User: I'd like to work through a set of mutations to a nanobody, each mutant made from the best design at that point, which I'll call the parent. The target is an RyR domain-containing protein from Lysinibacillus, possibly just one domain of it.
Target sequence: MNIELIAKICNNVTYEYCRSQCDFSEIIWDLVPDWQKETVINLVNFTLKNERTPEEMHEYWMAQMLEGGWVYGHIKDADLKTHPCIKQYEELQEYQRTKYKLIKAVVNSLF
Starting nanobody: QVQLVESGGGLVQPGRSLRLSCAASGYTVSDYYFAWYRQAPGKQRELVASIFPSGLTYYADSVKGRFTISRDNGKNTVYLQMNSLKPEDTAVYYCNVPLLGYWGQGTQVTVSS

Here is the predicted structure of the unmutated complex.
Amino acid sequence: MNIELIAKICNNVTYEYCRSQCDFSEIIWDLVPDWQKETVINLVNFTLKNERTPEEMHEYWMAQMLEGGWVYGHIKDADLKTHPCIKQYEELQEYQRTKYKLIKAVVNSLF
Amino acid sequence: QVQLVESGGGLVQPGRSLRLSCAASGYTVSDYYFAWYRQAPGKQRELVASIFPSGLTYYADSVKGRFTISRDNGKNTVYLQMNSLKPEDTAVYYCNVPLLGYWGQGTQVTVSS
């Protein structure tokens, strides 16, 4: 059982889902920067260790981003450290909330 | 109008405890992410602890096990209980609502023998 493999699956599932919603800002795992891979791995571990709600998963991801100096911005931009999902869970668009449900389903299915 | 007022800082000896308070006005503390940050002289401001609407808490590794963030919704106040204080904890401590960009004025914590 490999957490990195689970994280890759989660990343690439959400990548394809986001594209289906006309959101092309996600990157396939093999091209994802190491810091972003670490963020996904940490989220998978967070989800595995306890039963977590999608809201808690979003809050945990957001905590990591805020610790790294990221702020809200309409466009995801690694140079400016802006991200459109740095906002309250209830303010996310439905497809953005659905990403966490997909991650949870993958994690729960593989463990 | 949103205001955050920190209190509870001071000079203490190593090993002692302090409790910081952040009283919020202008909206409800349970509705948003709240965080404590600190900044030591000549250093960048760093995250210490945060509490989310769900009740989830998050701690920097340097304070995990020693510091506890909490909130009292009835008093609209967020707390930072700081136990086993070390000289390395000396800094100005700020409460902050990162998603809305609101900061308090800061409260000085000095840990010195």
How does the starting design sit on the target?

Model: All three CDR loops take part. In CDR1, the backbone of Asp31 hydrogen-bonds to target Gln88, Tyr32 rests on that same glutamine, and Tyr33 lies against target Leu66. CDR2 does the most: Phe52 covers target Glu59, Met62 and Ala63; Ser54 hydrogen-bonds to Glu59 through both backbone and side chain; Leu56 sits among Phe46, Glu59 and Tyr60; and Tyr58 contacts Tyr60, Ala63 and Glu67, with a hydrogen bond to Glu67. Framework Leu47 also touches Glu67. In CDR3, Leu99 lies on target Lys87 and Gln88. Numbering simply runs along each chain. All of this, outcomes included, is computed from predicted structures and their interfaces; nothing here is measured.

User: Take Asp31Glu, Tyr32Gln, Phe52Tyr and Leu56Arg together. Could you give me your best estimate of whether they strengthen, weaken or preserve binding?

Model: They weaken it, by this estimate, and by a large margin. The model finds no reliable pose for the mutant, so there are no new contacts to read. In the parent, Leu56 is a greasy side chain beside target Phe46 and Tyr60; a charged arginine probably suits that spot less well. With four mutations at once, though, none can be singled out.

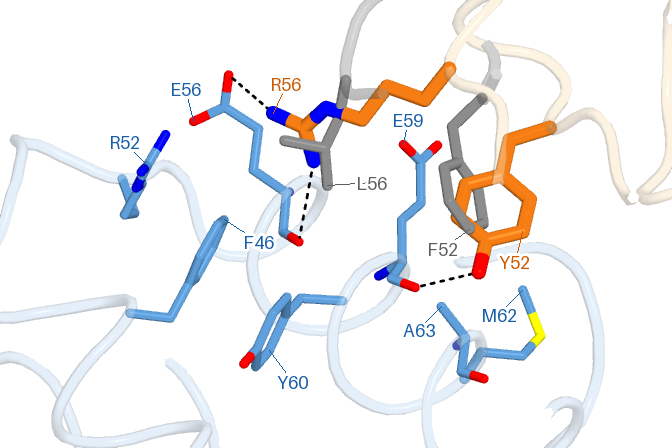
Close-up of Phe52Tyr and Leu56Arg, with the old side chains gray, the new ones orange and the target's residues, including Phe46, Glu59, Tyr60 and Met62, blue. These views use one predicted model apiece and draw its polar contacts as dashes; some don't hold up in repeat predictions, and the text doesn't count them.

User: Next, Tyr32Phe, Tyr33Lys, Phe52Asp and Leu99Tyr. Does this mutant bind the target more tightly than the parent does?

Model: No, far less tightly, as predicted. Again the mutant has no dependable pose. Phe52 normally covers target Glu59, Met62 and Ala63, and aspartate would bring a negative charge up to Glu59, which likely repels it. Tyr33Lys, Tyr32Phe and Leu99Tyr may contribute too; the trial can't separate them.

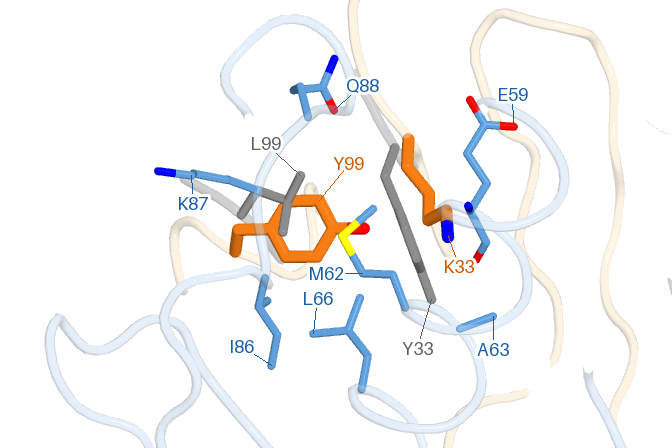
Close-up of Leu99Tyr and Tyr33Lys, laid onto the parent's pose, near target Leu66, Ile86, Lys87 and Gln88.

User: I need a binder at least as good as the parent. Does the mutant with Phe52Met, Pro53Gln, Leu56Gln and Leu99Lys clear that bar?

Model: No, it is predicted to fall short, though less drastically. Lys99 does form a salt bridge with target Glu91 and touches Tyr72 and Lys87, Gln53 gains a hydrogen bond to Glu90, and Met52 keeps all of Phe52's contacts. But Gln56 only grazes Glu59 where Leu56 also held Phe46 and Tyr60, and Tyr58 loses its contacts with Glu67. Polar glutamine is probably a poor stand-in for leucine in that pocket.

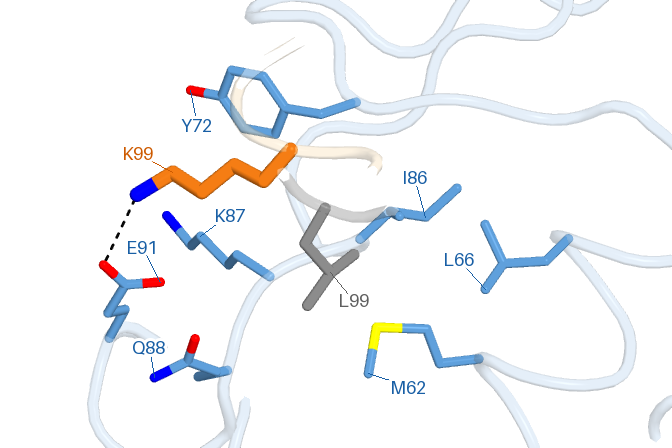
Close-up of Leu99Lys near target Tyr72, Lys87, Gln88 and Glu91.

User: Now Tyr58Asp with Leu99Ile. Choose one label: beneficial, detrimental or neutral.

Model: Detrimental, and strongly so, in the prediction. The mutant's placement on the target can't be trusted. In the parent, CDR2's Tyr58 contacts target Tyr60, Ala63 and Glu67 and hydrogen-bonds to Glu67. Aspartate gives up the aromatic ring and would put a second negative charge near that glutamate, a likely source of repulsion. Leu99Ile is a milder swap, but its share is unknown.

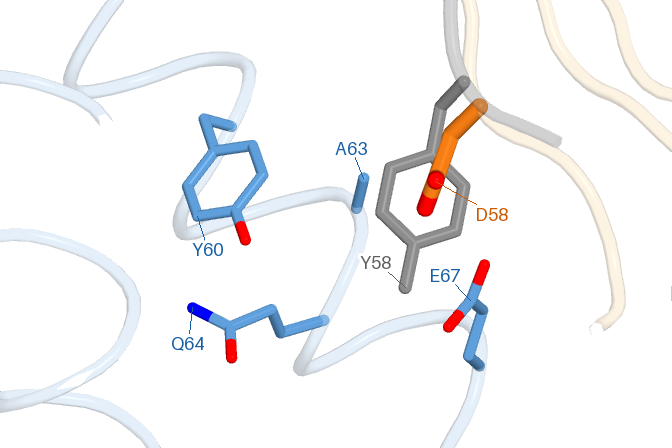
Close-up of Tyr58Asp near target Tyr60, Ala63, Gln64 and Glu67.

User: Would Ser30His and Leu99Arg together tighten or loosen the grip on the target?

Model: Tighten it, by the prediction, and clearly. Arg99 lies on target Tyr72 and Lys87 and forms a salt bridge with Glu91, an acidic residue that uncharged leucine could not pair with. Nearby, Tyr33 now touches Lys87 and Gln88 as well, and its side chain hydrogen-bonds to the backbone of Ile86. His30, in CDR1, has no steady contact with the target, so its part is unclear. Both mutations carry forward into the new parent.

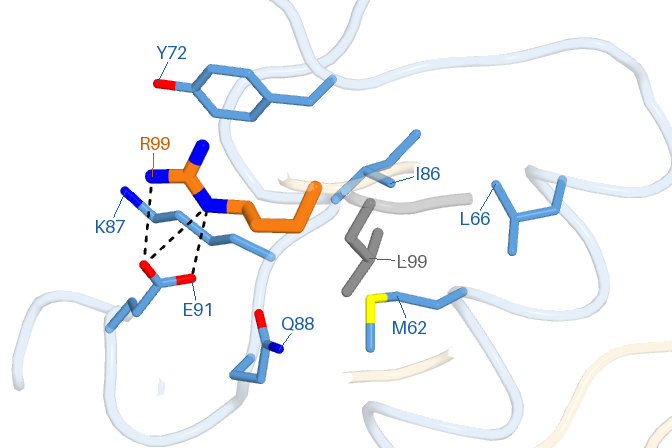
Close-up of Leu99Arg near target Tyr72, Ile86, Lys87 and Glu91.

User: If Tyr32Phe, Ser50Gly, Tyr58Arg and Arg99His were made in this parent, would binding to the target suffer?

Model: Yes, binding would suffer badly, the model predicts, with no stable arrangement to inspect. Arg99 in the parent pairs with target Glu91, and histidine, often uncharged, is probably a weaker partner. Tyr58Arg also removes an aromatic ring that touches Tyr60, Ala63 and Glu67. Tyr32 and Ser50 make only light contacts, with Gln88 and Ala63. The blame stays shared.

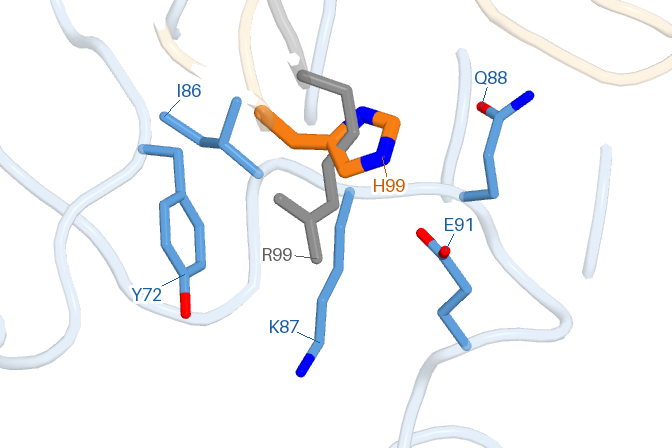
Close-up of Arg99His near target Tyr72, Lys87, Gln88 and Glu91.

User: What about His30Gly, Tyr32Asn, Leu56Phe and Arg99Leu? Could you estimate whether binding is strengthened, weakened or preserved?

Model: Weakened, by this estimate, and heavily. No trustworthy pose emerges. Arg99Leu removes the charge that pairs with target Glu91, a plausible part of the loss. Leu56Phe keeps a hydrophobic side chain near target Phe46, Glu59 and Tyr60, but a bulkier one, and whether it fits can't be told from this combination.

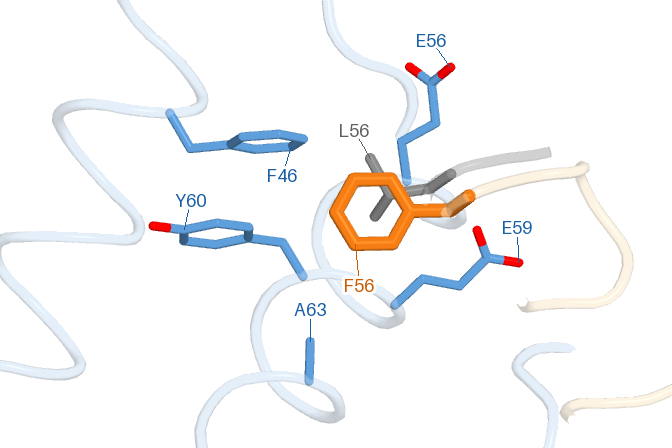
Close-up of Leu56Phe, laid onto the parent's pose, near target Phe46, Glu59, Tyr60 and Ala63.

User: Does a mutant carrying His30Ser, Phe34Asn, Thr57Leu and Arg99Val bind more tightly than the parent?

Model: No, less tightly, according to the prediction, though the drop is not among the largest. Val99 still touches target Lys87 but loses Tyr72 and the salt bridge with Glu91, as an uncharged side chain must. Tyr33 gives up its side-chain bond to Ile86 and its contacts with Lys87 and Gln88, gaining only a backbone hydrogen bond to Gln88. Positions 30, 34 and 57 have no steady target contact before or after, so the contacts say nothing about their effect.

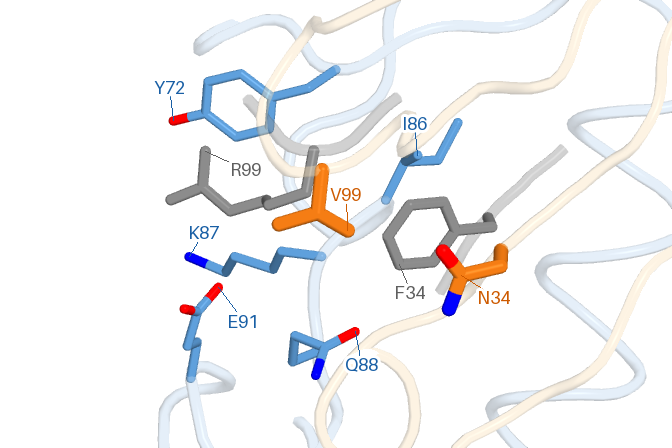
Close-up of Arg99Val and Phe34Asn near target Tyr72, Ile86, Lys87 and Glu91.

User: I still need something at least as good as the parent. Does Tyr32Phe with Arg99Lys clear that bar?

Model: No, it is predicted to fall far short. This is a puzzling one: lysine keeps arginine's positive charge, and phenylalanine differs from tyrosine only by a hydroxyl. Yet the model no longer settles on how the mutant binds, so the contacts don't explain the loss. It does suggest that a positive charge at position 99 may not suffice by itself, unless Tyr32Phe is the culprit.

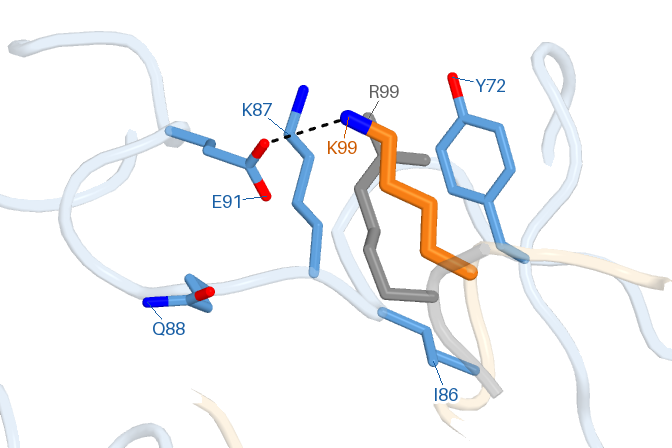
Close-up of Arg99Lys near target Tyr72, Lys87, Gln88 and Glu91.

User: One label for Tyr33Arg plus Leu56Ile, please: beneficial, detrimental or neutral?

Model: Detrimental, by a large predicted margin. In the parent, Tyr33 touches target Met62, Leu66, Lys87 and Gln88 and hydrogen-bonds to the backbone of Ile86. Arginine would set a positive charge near Lys87, where repulsion is likely. Leu56Ile is a subtle change of shape beside Phe46, Glu59 and Tyr60. The mutant's pose is too uncertain to apportion the damage.

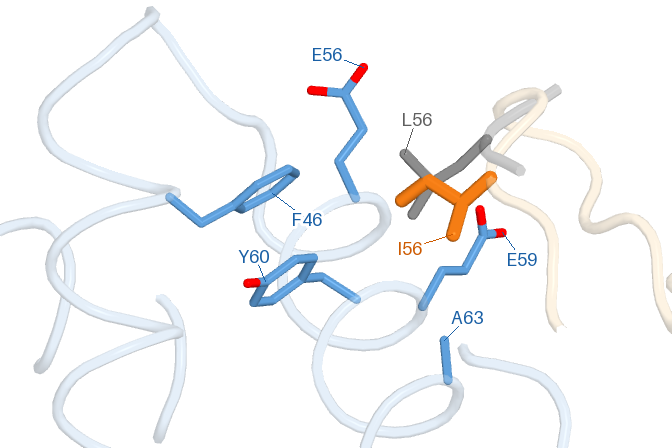
Close-up of Leu56Ile near target Phe46, Glu59, Tyr60 and Ala63.

User: Would Val29Lys, Tyr33Phe, Gly55Asp and Leu56Met tighten or loosen the grip?

Model: Tighten it, and by a large margin, in the prediction. The contacts don't show why. Phe33 still covers target Met62, Lys87 and Gln88 and now touches Ile86, but it loses Leu66 and the hydrogen bond to Ile86's backbone. Met56 keeps Glu59 and Tyr60 while letting go of Phe46. Lys29 and Asp55 make no steady contact. What can be said is that phenylalanine and methionine, both hydrophobic, are tolerated here. All four mutations join the parent, alongside His30 and Arg99.

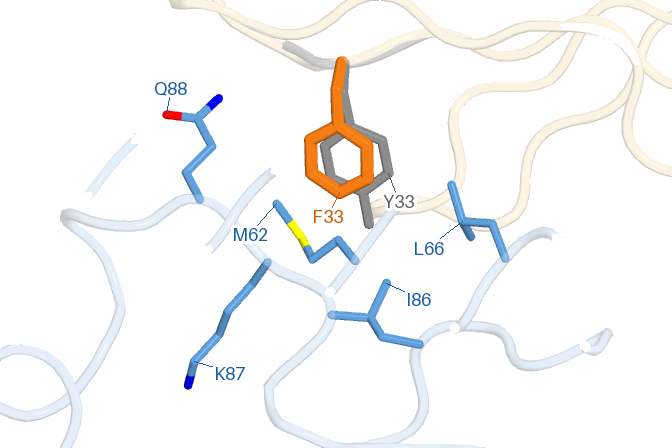
Close-up of Tyr33Phe near target Met62, Leu66, Ile86, Lys87 and Gln88.

User: If Asp31Gln, Phe33Tyr, Ser54His and Met56Tyr were made in that parent, would binding suffer?

Model: Yes, severely, by the prediction, and the pose becomes unreliable. Phe33Tyr restores a residue that served an earlier parent, so it seems an unlikely sole cause. Ser54, which hydrogen-bonds to target Glu59 through backbone and side chain, is replaced by a much larger histidine, and Met56 by a bulky ring. Either could crowd CDR2, but the trial doesn't say which matters.

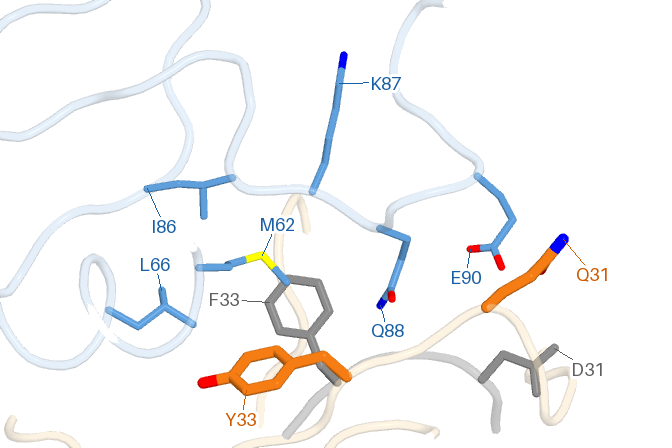
Close-up of Phe33Tyr and Asp31Gln near target Met62, Ile86, Lys87 and Gln88.

User: Consider Ser54His with Arg99Asn. Is your best estimate that binding is strengthened, weakened or preserved?

Model: Weakened, by this estimate, and strongly. Here the pose holds, so the losses are visible. Asn99 keeps only target Lys87, losing Tyr72 and Glu91 along with the salt bridge, since asparagine carries no charge. His54 touches Glu55 and Glu59 and keeps a side-chain hydrogen bond to Glu59, but the backbone one goes. Met56 picks up Phe46, which doesn't make up the difference.

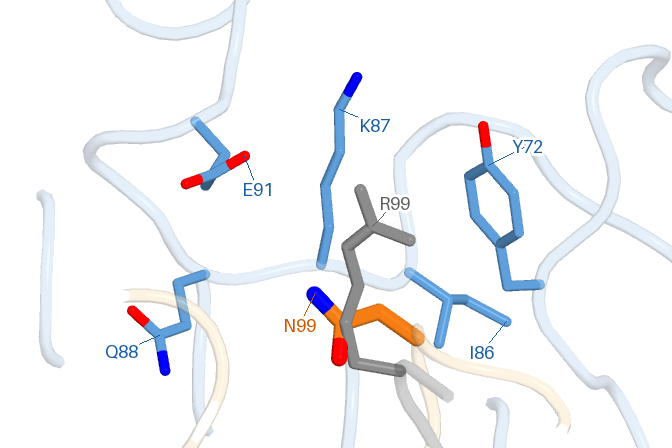
Close-up of Arg99Asn near target Tyr72, Lys87, Gln88 and Glu91.

User: Does the mutant with Phe33Leu and Phe52Tyr bind the target more tightly than the parent?

Model: No, much less tightly, as modelled. Leu33 holds only target Met62, where Phe33 also covered Ile86, Lys87 and Gln88; losing the aromatic ring probably costs that reach. Tyr52 keeps all of Phe52's contacts with Glu59, Met62 and Ala63, so any harm from its added hydroxyl isn't visible there. Tyr58 also loses Tyr60.

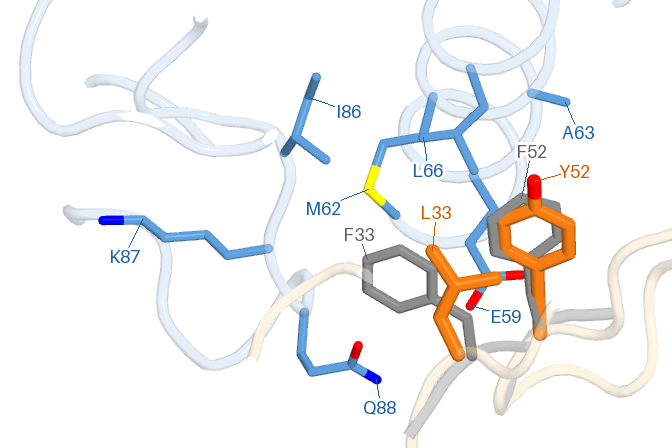
Close-up of Phe52Tyr and Phe33Leu near target Glu59, Met62, Ile86 and Lys87.

User: Same bar as before, at least as good as the parent. Does Phe33Val with Ser54Arg clear it?

Model: No, it falls far short in the prediction, despite a gain in charge pairing. Arg54 forms salt bridges with target Glu59 and Glu90. But Val33 is small and merely brushes Met62 and Leu66, Met56 loses Tyr60, and Tyr58 loses Glu67, hydrogen bond included. New salt bridges apparently don't repay that lost packing.

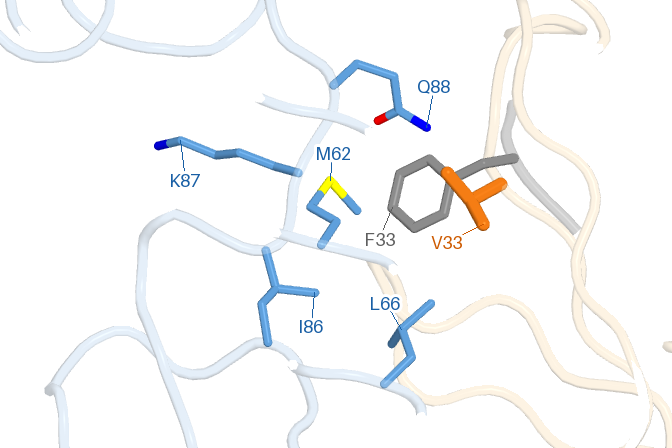
Close-up of Phe33Val near target Met62, Leu66, Ile86, Lys87 and Gln88.

User: And Asp31Tyr with Pro98Trp: beneficial, detrimental or neutral?

Model: Detrimental, with a large predicted loss. Trp98, in CDR3, moves from proline's contact with target Leu66 to Ile86 and Lys87. Phe33 loses both of those plus Gln88, and touches Leu66 instead, so the big tryptophan may be taking its place. Tyr31 only skims Gln88, without the backbone hydrogen bond Asp31 had.

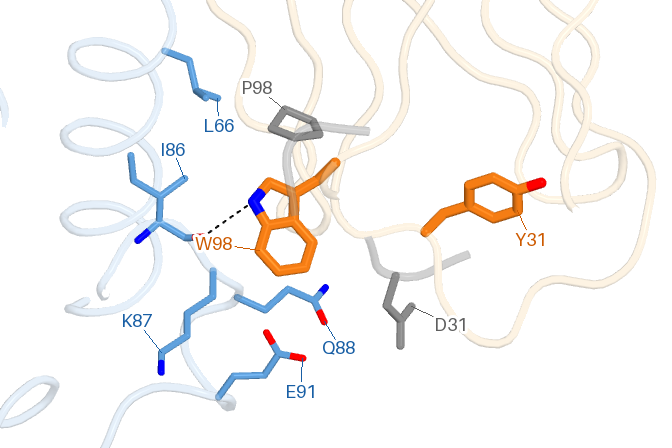
Close-up of Pro98Trp and Asp31Tyr near target Leu66, Ile86, Lys87 and Gln88.

User: Would Tyr32His, Phe33Trp, Ser50Asn and Arg99Ile tighten or loosen the grip?

Model: Loosen it, considerably, by the prediction. Trp33 is aromatic, yet it reaches only target Met62 and Leu66, missing Ile86, Lys87 and Gln88; its larger size may be the problem. Ile99 keeps Lys87 but has no charge for Glu91. Asp31's backbone bond to Gln88 disappears, and His32 makes no steady contact. Asn50 still just grazes the target.

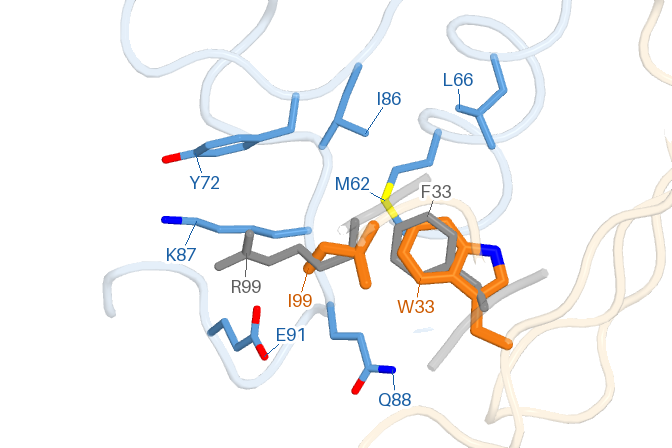
Close-up of Phe33Trp and Arg99Ile near target Met62, Leu66, Lys87 and Glu91.

User: If Asp31Pro, Ser50Pro, Phe52Ser and Pro53Ile were made, would binding to the target suffer?

Model: Yes, very much, the model predicts, and it offers no credible pose. Phe52 covers target Glu59, Met62 and Ala63, and small, polar serine can't replace that hydrophobic surface. Two new prolines may also stiffen the loops, and Pro53, which rests on Gln88, is altered too. The individual shares remain unknown.

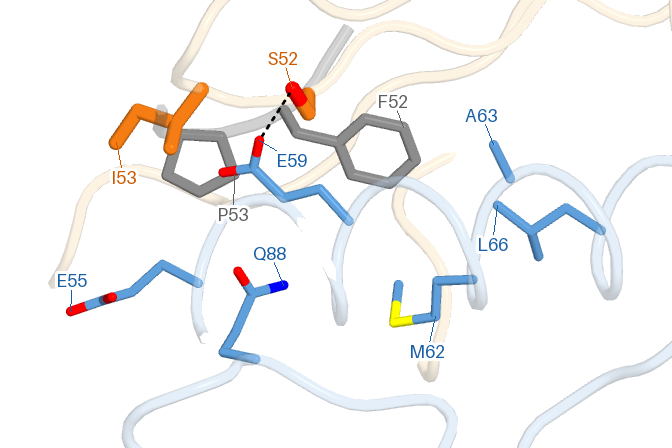
Close-up of Phe52Ser and Pro53Ile near target Glu59, Met62, Ala63 and Gln88.

User: Which design is the overall best, then?

Model: The parent that came out of the Val29Lys, Tyr33Phe, Gly55Asp and Leu56Met mutant, which also carries Ser30His and Leu99Arg. It is predicted to be far better than the starting design.
Final sequence: QVQLVESGGGLVQPGRSLRLSCAASGYTKHDYFFAWYRQAPGKQRELVASIFPSDMTYYADSVKGRFTISRDNGKNTVYLQMNSLKPEDTAVYYCNVPRLGYWGQGTQVTVSS

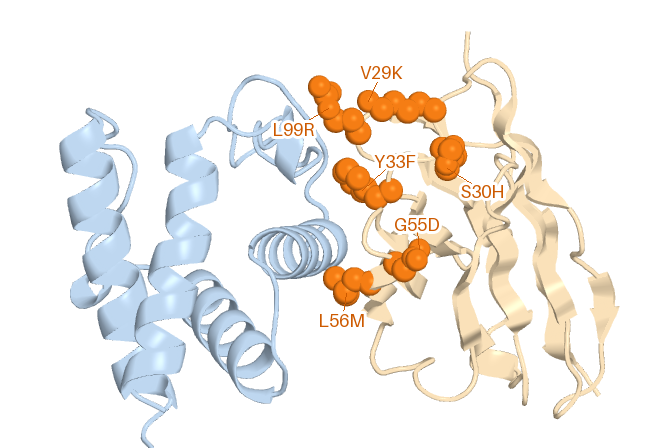
The whole final complex, target pale blue and binder pale orange, with the side chains that differ from the start shown as orange spheres.

User: So what does this target want from a binder?

Model: The predictions favor a hydrophobic centre with a charged anchor at its edge. At position 33, a phenylalanine or tyrosine suits the patch around target Met62, Ile86, Lys87 and Gln88; leucine, valine and tryptophan reach less of it, and mutants with lysine or arginine there fare badly. Position 52 favors phenylalanine against Glu59, Met62 and Ala63. Methionine and tyrosine can make the same contacts, but only in mutants that lose overall.

Position 56 favors methionine or leucine; every mutant with a polar, charged, aromatic or isoleucine replacement falls behind. Tyr58 is best kept for its contacts with Tyr60, Ala63 and Glu67, and Ser54 for its paired hydrogen bonds to Glu59. Asp31 contributes through its backbone, yet every mutant that changes it loses.

At position 99, arginine is the favored choice, reaching Glu91 while lying on Tyr72 and Lys87. Uncharged replacements give up the salt bridge wherever a pose can be read, and lysine appears only in losing company. As for what to avoid: acidic side chains facing the target's glutamates, positive ones beside Lys87 at position 33, and bulk at position 98 that may displace Phe33. Nearly all of these mutations were tried in combination, so these are leanings rather than proven single effects, and the benefit of Lys29, His30 and Asp55 remains unexplained.